Designing a minibinder against Bacteroidota hypoxanthine phosphoribosyltransferase

The target is hypoxanthine phosphoribosyltransferase from Bacteroidota: MLQLHDKQFEPFISAEEIDFAIASMAAQVEADFAEETPIFVGVLNGAFMVVSDFMKHYKSPCEVSFIKMASYEGTESTNEVKQLIGINQDLTGRTVVVIEDIVDTGNTLAELKALFKQQDVAHFKIATLFFKPEAYKKDIKIDYVGIRIPNKFIVGFGLDYDGLGRNLPEVYQLKE

The starting binder is: MDDLSEEEQTEITEKKFEEKKKETGLSDYKVGDAVIREAKKGVKKYRKYLRTALKFLREKLLN

Predicted complex (target, then binder):
């Protein structure tokens, strides 16, 4: 039993299951792209932990970078999503594999797809450690899924509740 | 023995998983990690049936 702020959480997905899921995803991507040098792009903050462990399992040559997108609520008249941390290299003709910690509605994926389409990449692939299929509202293919989960709130392994829990080595689910 | 069917490939992976589990006594997830690691170390970087092994292990151990 774990308490973060005003909420209690119970163990849901062990560190061992998470590591196996990451190992299997890395093996799948490597089977697809070992003859190339893909660039893996982690979406901060949450993906920092899955990217780190993914790199430990991926043995072929690769590059790694990160992006961080601004949270924007649409109360201002701006037409751009601000990229707080971006990629400063030419991606023309590259294979880009985005690594997410979790995909639920998919809104972030649509923004990322548009961003990388403007860069003339040869391949754009999406890998996510956790996927909530019941919440997913997009028609964008998710190429590599680690673990499918029910539509529940989870923390740990990069995922937080109001700033806390990202450093937990396993995943917990919200207890009512 | 070079052109195994998908079913035969699956049976080989299953046998390796059960042998490793009995040999080590480790959790299913750690056994799965070890089987993946061994398949990746095969003669030509990847055994040619790696994708079938991954499909079996993921169906067995993940949702």
């Amino acid at each position: 039993m774990l308490q973060l702020h005003d909420k209690q959480f119970e163990p849901f997905i062990s560190a061992e299951e998470i590591d196996f899921a990451i190992a299997s995803m890395a093996a799948q991507v490597e089977a697809d792209f070992a003859e190339e040098t893909p660039i893996f792009v982690g979406v901060l903050n949450g993906a920092f932990m899955v990217v780190s462990d993914f790199m430990k399992h991926y043995k072929s040559p690769c590059e790694v970078s990160f992006i961080k997108m601004a949270s924007y609520e649409g109360t201002e008249s701006t037409n751009e999503v601000k990229q707080l941390i971006g990629i400063n290299q030419d991606l023309t003709g590259r294979t880009v594999v985005v690594i997410e910690d979790i995909v639920d509605t998919g809104n972030t994926l649509a923004e990322l797809k548009a961003l990388f389409k403007q860069q003339d990449v040869a391949h754009f692939k999406i890998a996510t450690l956790f996927f909530k299929p019941e919440a997913y509202k997009k028609d964008i293919k998710i190429d590599y899924v680690g673990i499918r989960i029910p539509n529940k709130f989870i923390v740990g392994f990069g995922l937080d509740y109001d700033g806390l829990g990202r450093n937990l080595p396993e995943v917990y689910q919200l207890k009512e | 023995m070079d052109d195994l069917s998908e079913e035969e490939q699956t049976e080989i992976t299953e046998k390796k998983f059960e042998e490793k589990k009995k040999e080590t006594g480790l959790s299913d997830y750690k056994v799965g990690d070890a089987v993946i690691r061994e398949a990746k170390k095969g003669v030509k970087k990847y055994r040619k049936y790696l994708r079938t092994a991954l499909k079996f292990l993921r169906e067995k151990l993940l949702n």

All structures and binding effects here come from evaluating computer-modelled interfaces, not from measurement.

Problem: In round 1, what does L54K/R58K do to the starting binder?

Solution: It is predicted to weaken binding greatly. Binder Leu54 rests against target Ser24, Ala27 and Gln28, while binder Arg58 hydrogen-bonds to target Ser24 and the Val145 and Gly146 backbone. The variant has no reliable placement; lysines may replace neither nonpolar packing nor arginine's branched hydrogen bonding.

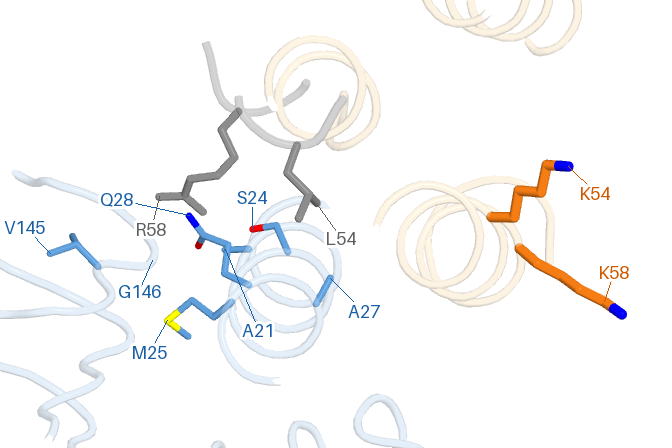
L54K/R58K is overlaid on the earlier pose, with old side chains gray, new ones orange and target residues, including Ser24, Ala27 and Val145, blue. Dashes in these pictures mark polar contacts in a single prediction; the text counts only contacts that most of the models share.

Problem: How does K45L/L57Q compare with the incumbent, still the starting binder?

Solution: The calculation strongly disfavors it. Binder Lys45 has no steady contact, but Leu57 lies against target Phe20. No dependable complex emerges, perhaps because polar glutamine suits that aromatic ring poorly.

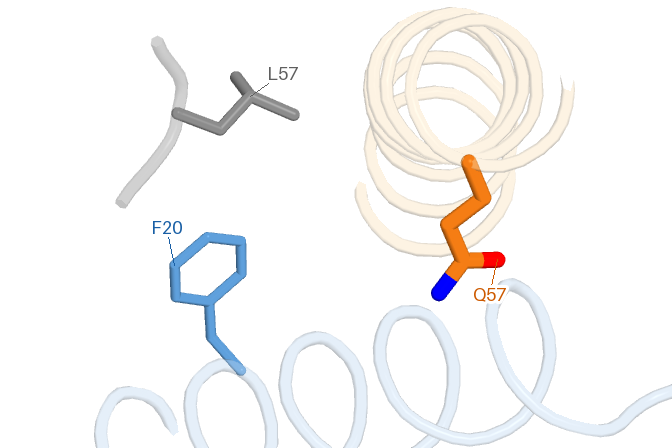
L57Q is overlaid on the earlier pose beside target Phe20.

Problem: What about Y29H/L57F?

Solution: The predicted effect is strongly negative. Binder Tyr29 contacts target Glu16, Glu17 and Phe20, hydrogen-bonding to Glu17. The new arrangement is uncertain, but histidine may fall short, and phenylalanine at binder position 57 may crowd target Phe20.

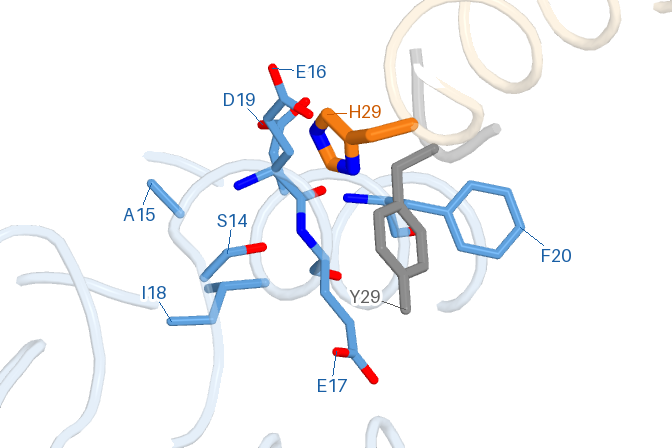
Y29H is overlaid near target Glu16, Glu17 and Phe20.

Problem: How does L50K/L54K fare?

Solution: It is predicted to destabilize the complex severely. Binder Leu50 only grazes target Ala27 and Ala31, beside the patch that binder Leu54 covers. The lysines cannot be placed reliably; plausibly, these alanines offer nothing to offset their charge.

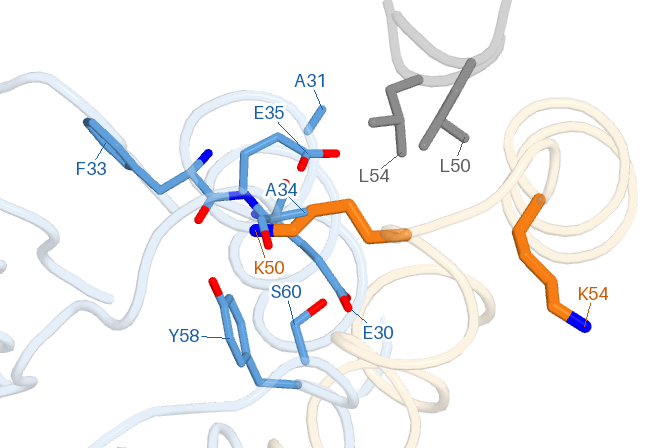
L50K/L54K is overlaid with target Glu30, Ala31 and Ala34.

Problem: What follows from D33V/L54T?

Solution: It is predicted to strengthen binding greatly and becomes the incumbent. Binder Asp33 touched target Phe20 but sat near the similarly charged Asp19; valine removes that charge and packs against target Phe20 and Ala23. Binder Thr54 keeps target Ser24 and Ala27 but lets go of Gln28.

Elsewhere, binder Val43 gains contact with target Ala34, binder Leu50 settles against target Ala27, and binder Arg47 hydrogen-bonds to the target's Asp32 backbone. Relief of repulsion is a plausible cause, though neither swap is tested alone.

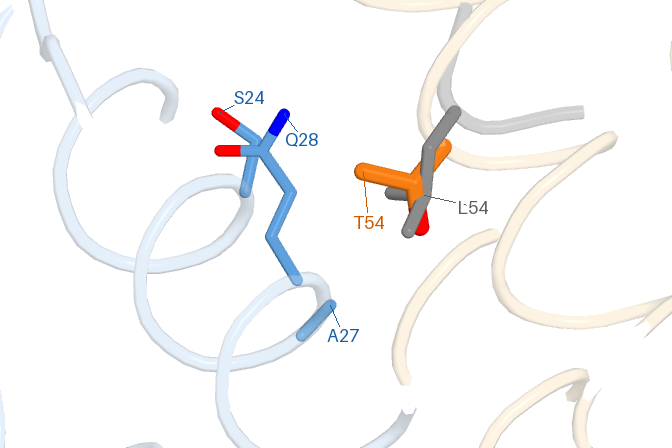
L54T appears with target Ser24, Ala27 and Gln28.

Problem: How does K30R/T54Y change the new incumbent?

Solution: It is predicted to diminish binding sharply. Binder Arg30 touches target Glu16 without lysine's salt bridge, and binder Tyr54 trades target Ala27 for Gln28. Binder Ile36 gains target Ala23, but the binder loses Val43's contact with target Ala34 and Arg47's backbone hydrogen bonds. The bulky tyrosine may pry that end away.

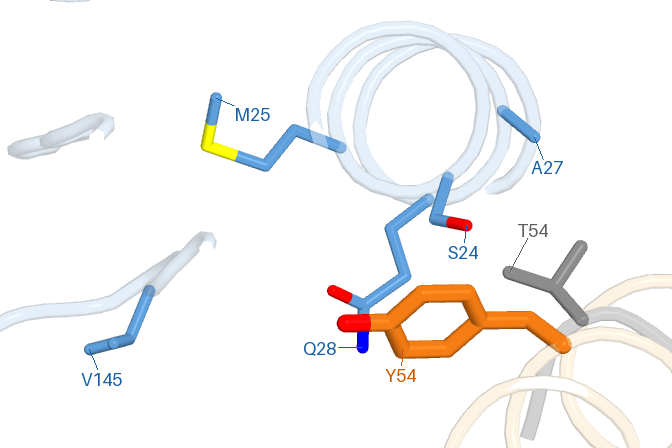
T54Y is shown among target Ser24, Ala27 and Gln28.

Problem: What is the effect of Y29H/L61T?

Solution: The pair is heavily disfavored by the calculation. Binder Tyr29 and Leu61 both touch target Phe20. Smaller, more polar replacements probably cover the ring less well, although no trustworthy structure confirms this.

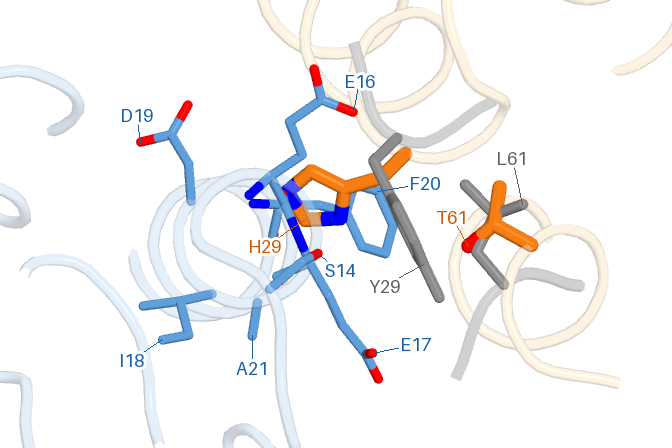
Y29H/L61T is overlaid near target Glu17 and Phe20.

Problem: Where does V33W/L61I lead?

Solution: Its predicted effect is very negative. Binder Val33 sits against target Phe20 and Ala23, and binder Leu61 shares that ring. The variant's position is unresolved; tryptophan may be too large, or isoleucine's branching awkward.

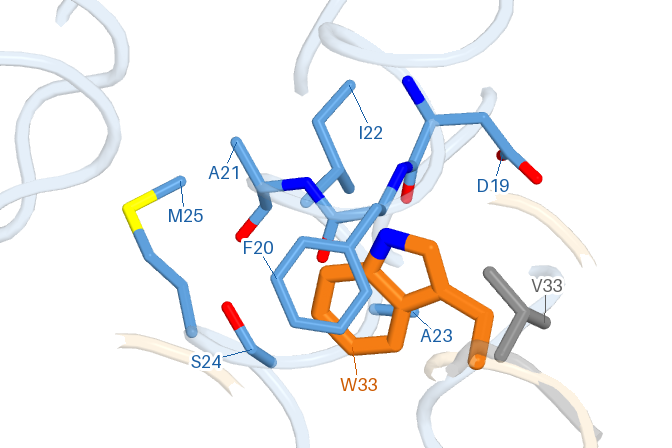
V33W is overlaid beside target Asp19, Phe20 and Ala23.

Problem: How does the complex respond to V33I/I36M?

Solution: These swaps are predicted to destabilize it greatly. Binder Ile36 meets target Phe20 and Ser24, next to binder Val33. Both replacements remain nonpolar, yet no convincing arrangement results, and the contacts do not explain so large a loss.

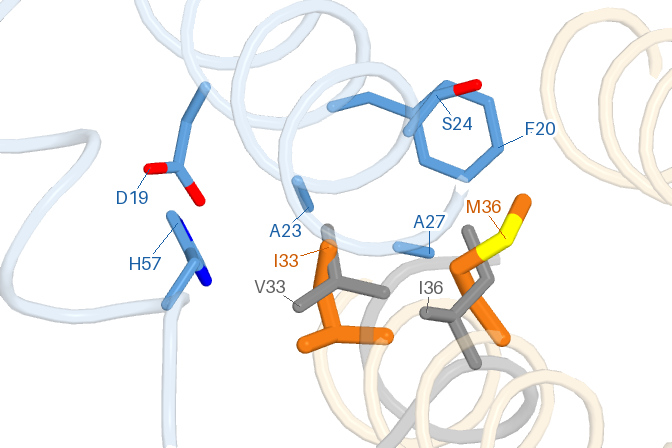
V33I/I36M appears with target Phe20, Ala23 and Ser24.

Problem: What does round 10, I36W/R47W, bring?

Solution: It is predicted to weaken binding drastically. Binder Arg47 hydrogen-bonds to the target's Ala31 and Asp32 backbone and pairs with its Glu35. The new contacts are unknown, but tryptophan cannot form that salt bridge and may overfill binder position 36.

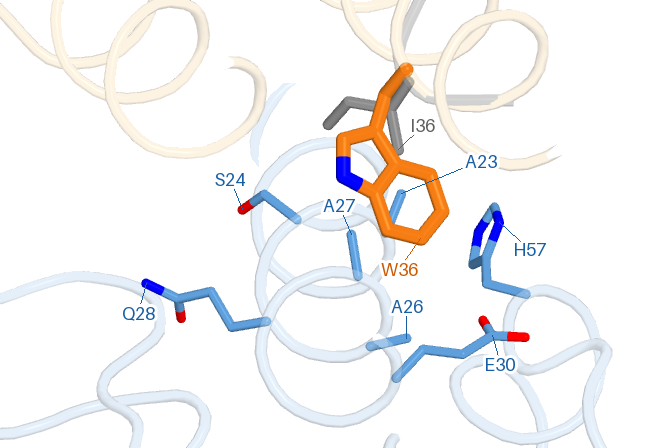
I36W is overlaid near target Ala23, Ser24 and Ala27.

Problem: What happens with S27D/Y29F?

Solution: The predicted effect is about neutral, and the incumbent stays. Binder Asp27 replaces serine's hydrogen bond to target Glu16 with a like-charge contact. Binder Phe29 keeps tyrosine's packing but not its hydrogen bond to target Glu17. The binder also loses Lys30's salt bridge and Leu62's contact with target Ala21, suggesting that these edge interactions are dispensable.

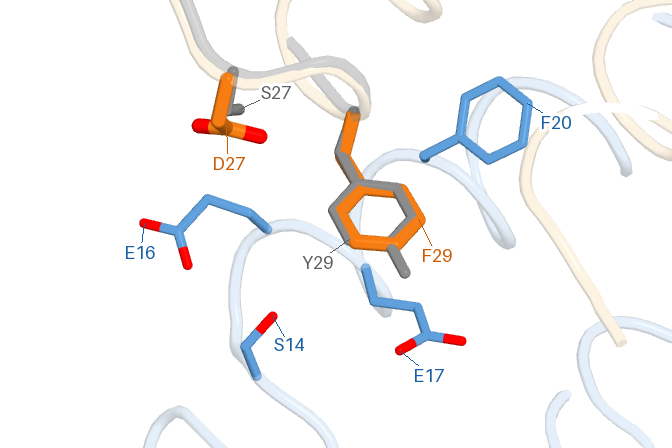
S27D/Y29F is shown with target Glu16, Glu17 and Phe20.

Problem: And with S27N/L57H?

Solution: The calculation disfavors this by a wide margin. Binder Ser27 bonds to target Glu16, and binder Leu57 touches target Phe20. The variant's geometry is unclear, but since position 27 tolerated change in the previous round, losing the leucine is the likelier cause.

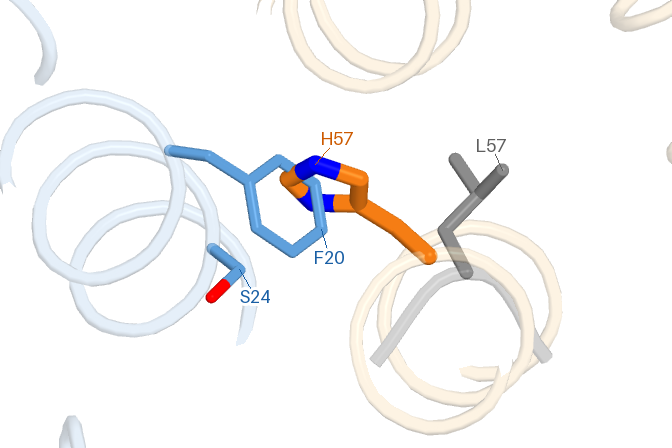
L57H is overlaid beside target Phe20 and Ser24.

Problem: How does I36S/L50I compare?

Solution: It is predicted to diminish binding greatly. Binder Ile36 covers target Phe20 and Ser24, while binder Leu50 covers target Ala27 and Ala31. No firm placement is found; small, polar serine may leave a gap.

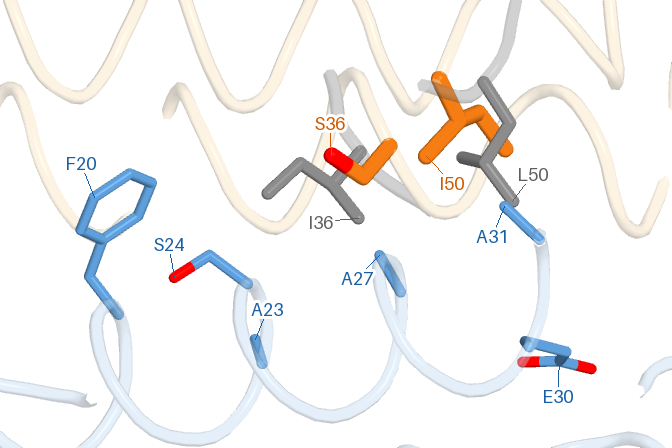
I36S/L50I is overlaid near target Phe20, Ala27 and Ala31.

Problem: What does S27T/R51L do?

Solution: A large negative effect is predicted. Binder Arg51 hydrogen-bonds to the target's Ala31 backbone and forms a salt bridge with its Asp32. Leucine can do neither, which may explain the lack of a settled complex, though threonine could also disturb the bond to target Glu16.

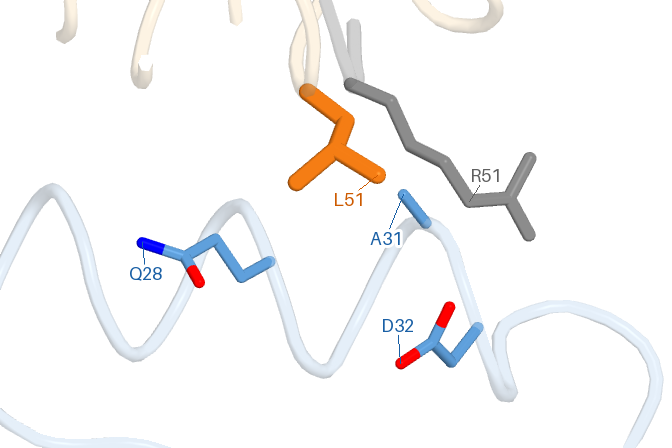
R51L appears with target Gln28, Ala31 and Asp32.

Problem: What comes of K40E/L62V?

Solution: It is predicted to destabilize the complex severely. Binder Lys40 pairs with target Glu30 and bonds to the target's His57 backbone, while binder Leu62 touches target Glu17, Phe20 and Ala21. The resulting structure is uncertain, but glutamate may repel target Glu30, and valine has less reach than leucine.

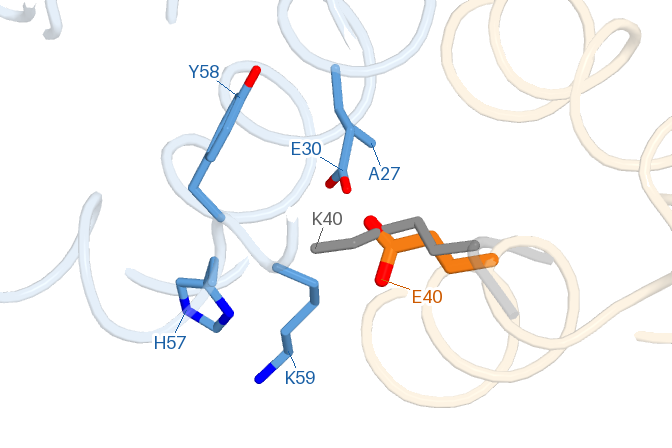
K40E is shown near target Glu30, His57 and Lys59.

Problem: How does R37Q/K40M fare?

Solution: It is predicted to boost binding and becomes the incumbent. Binder Arg37 had no steady partner, whereas Gln37 hydrogen-bonds to target His57 and Lys59. Binder Met40 gives up lysine's salt bridge and backbone bond to nestle against target Ala26, Ala27, Glu30 and Lys59. Their methyl and methylene groups plausibly suit a flexible nonpolar chain.

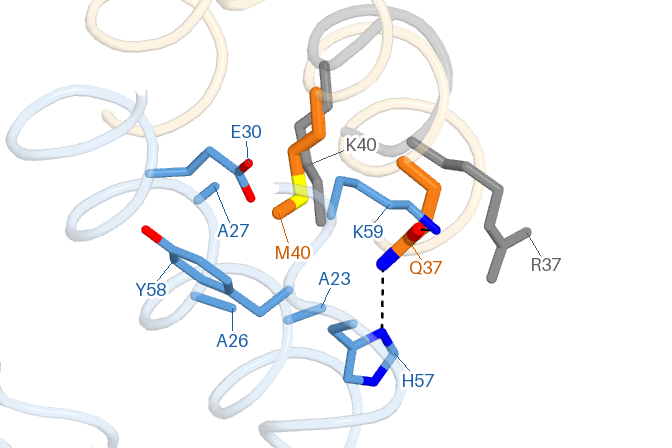
R37Q/K40M appears with target Ala26, Glu30, His57 and Lys59.

Problem: What does Q37R/R51K do to this incumbent?

Solution: Predicted binding is essentially unchanged, so the incumbent remains. Binder Arg37 loses glutamine's hydrogen bonds and brings like charge near target Lys59, which binder Met40 no longer touches. Binder Lys51 loses the backbone bond but still touches target Ala31 and pairs with Asp32. This hints that methionine mattered more than glutamine in the previous round.

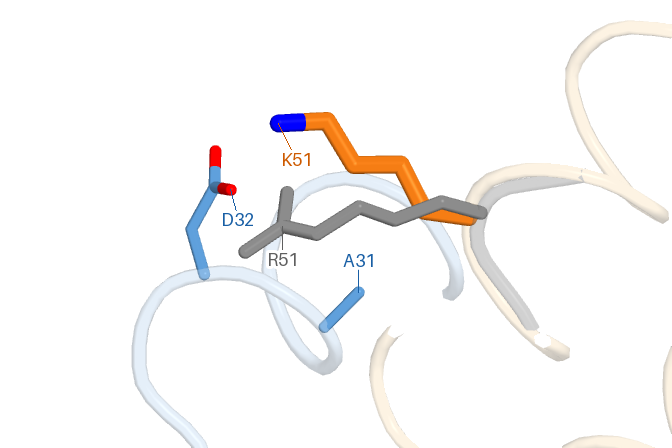
R51K is shown beside target Ala31 and Asp32.

Problem: What results from V33R/V43D?

Solution: It is predicted to weaken binding. Binder Arg33 forms a salt bridge with target Asp19 and touches Ala23 and His57, but leaves Phe20. Binder Asp43 loses valine's contacts with target Glu30 and Ala34. Binder Gln37 and Met40 also release target His57 and Ala26, respectively. These losses apparently outweigh the new charge pair.

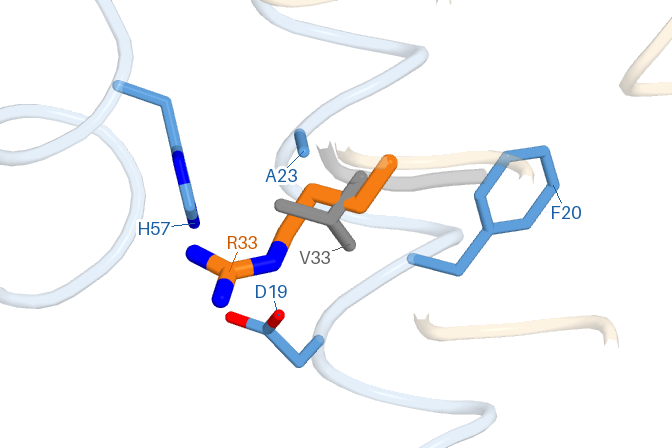
V33R appears with target Asp19, Phe20, Ala23 and His57.

The best design overall carries D33V/R37Q/K40M/L54T and is strongly favored by the calculation over the start: MDDLSEEEQTEITEKKFEEKKKETGLSDYKVGVAVIQEAMKGVKKYRKYLRTATKFLREKLLN

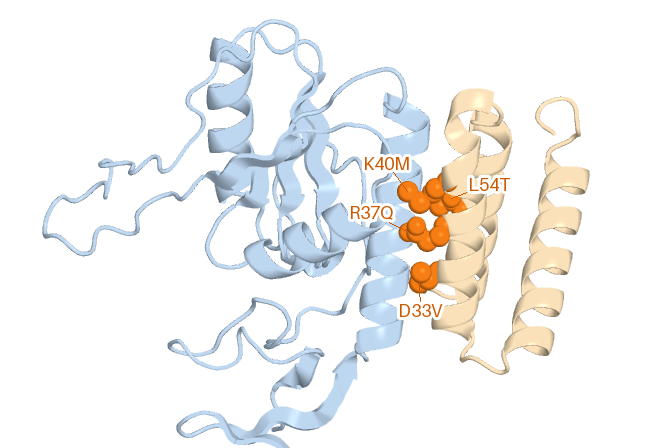
The final complex shows the target in pale blue, the binder in pale orange and side chains that differ from the start as orange spheres.

For this target, the predictions favor surrounding Phe20 with binder Val33, Ile36, Leu57, Leu61, Leu62 and a tyrosine or phenylalanine at 29. Along the target's alanine-rich helix, they favor binder Met40, Val43, Leu50 and a compact residue such as threonine at 54. Among polar contacts, they favor a positive charge at binder position 51 facing target Asp32, and keeping binder Arg47 and Arg58, which reach the target backbone.

They disfavor acidic residues at binder positions 33, 40 and 43, lysine at 50 or 54, bulky rings at 33, 36 or 54, and polar replacements in the nonpolar cluster around target Phe20, where even conservative changes may be costly. Because the swaps come in pairs, each single-position preference remains an inference.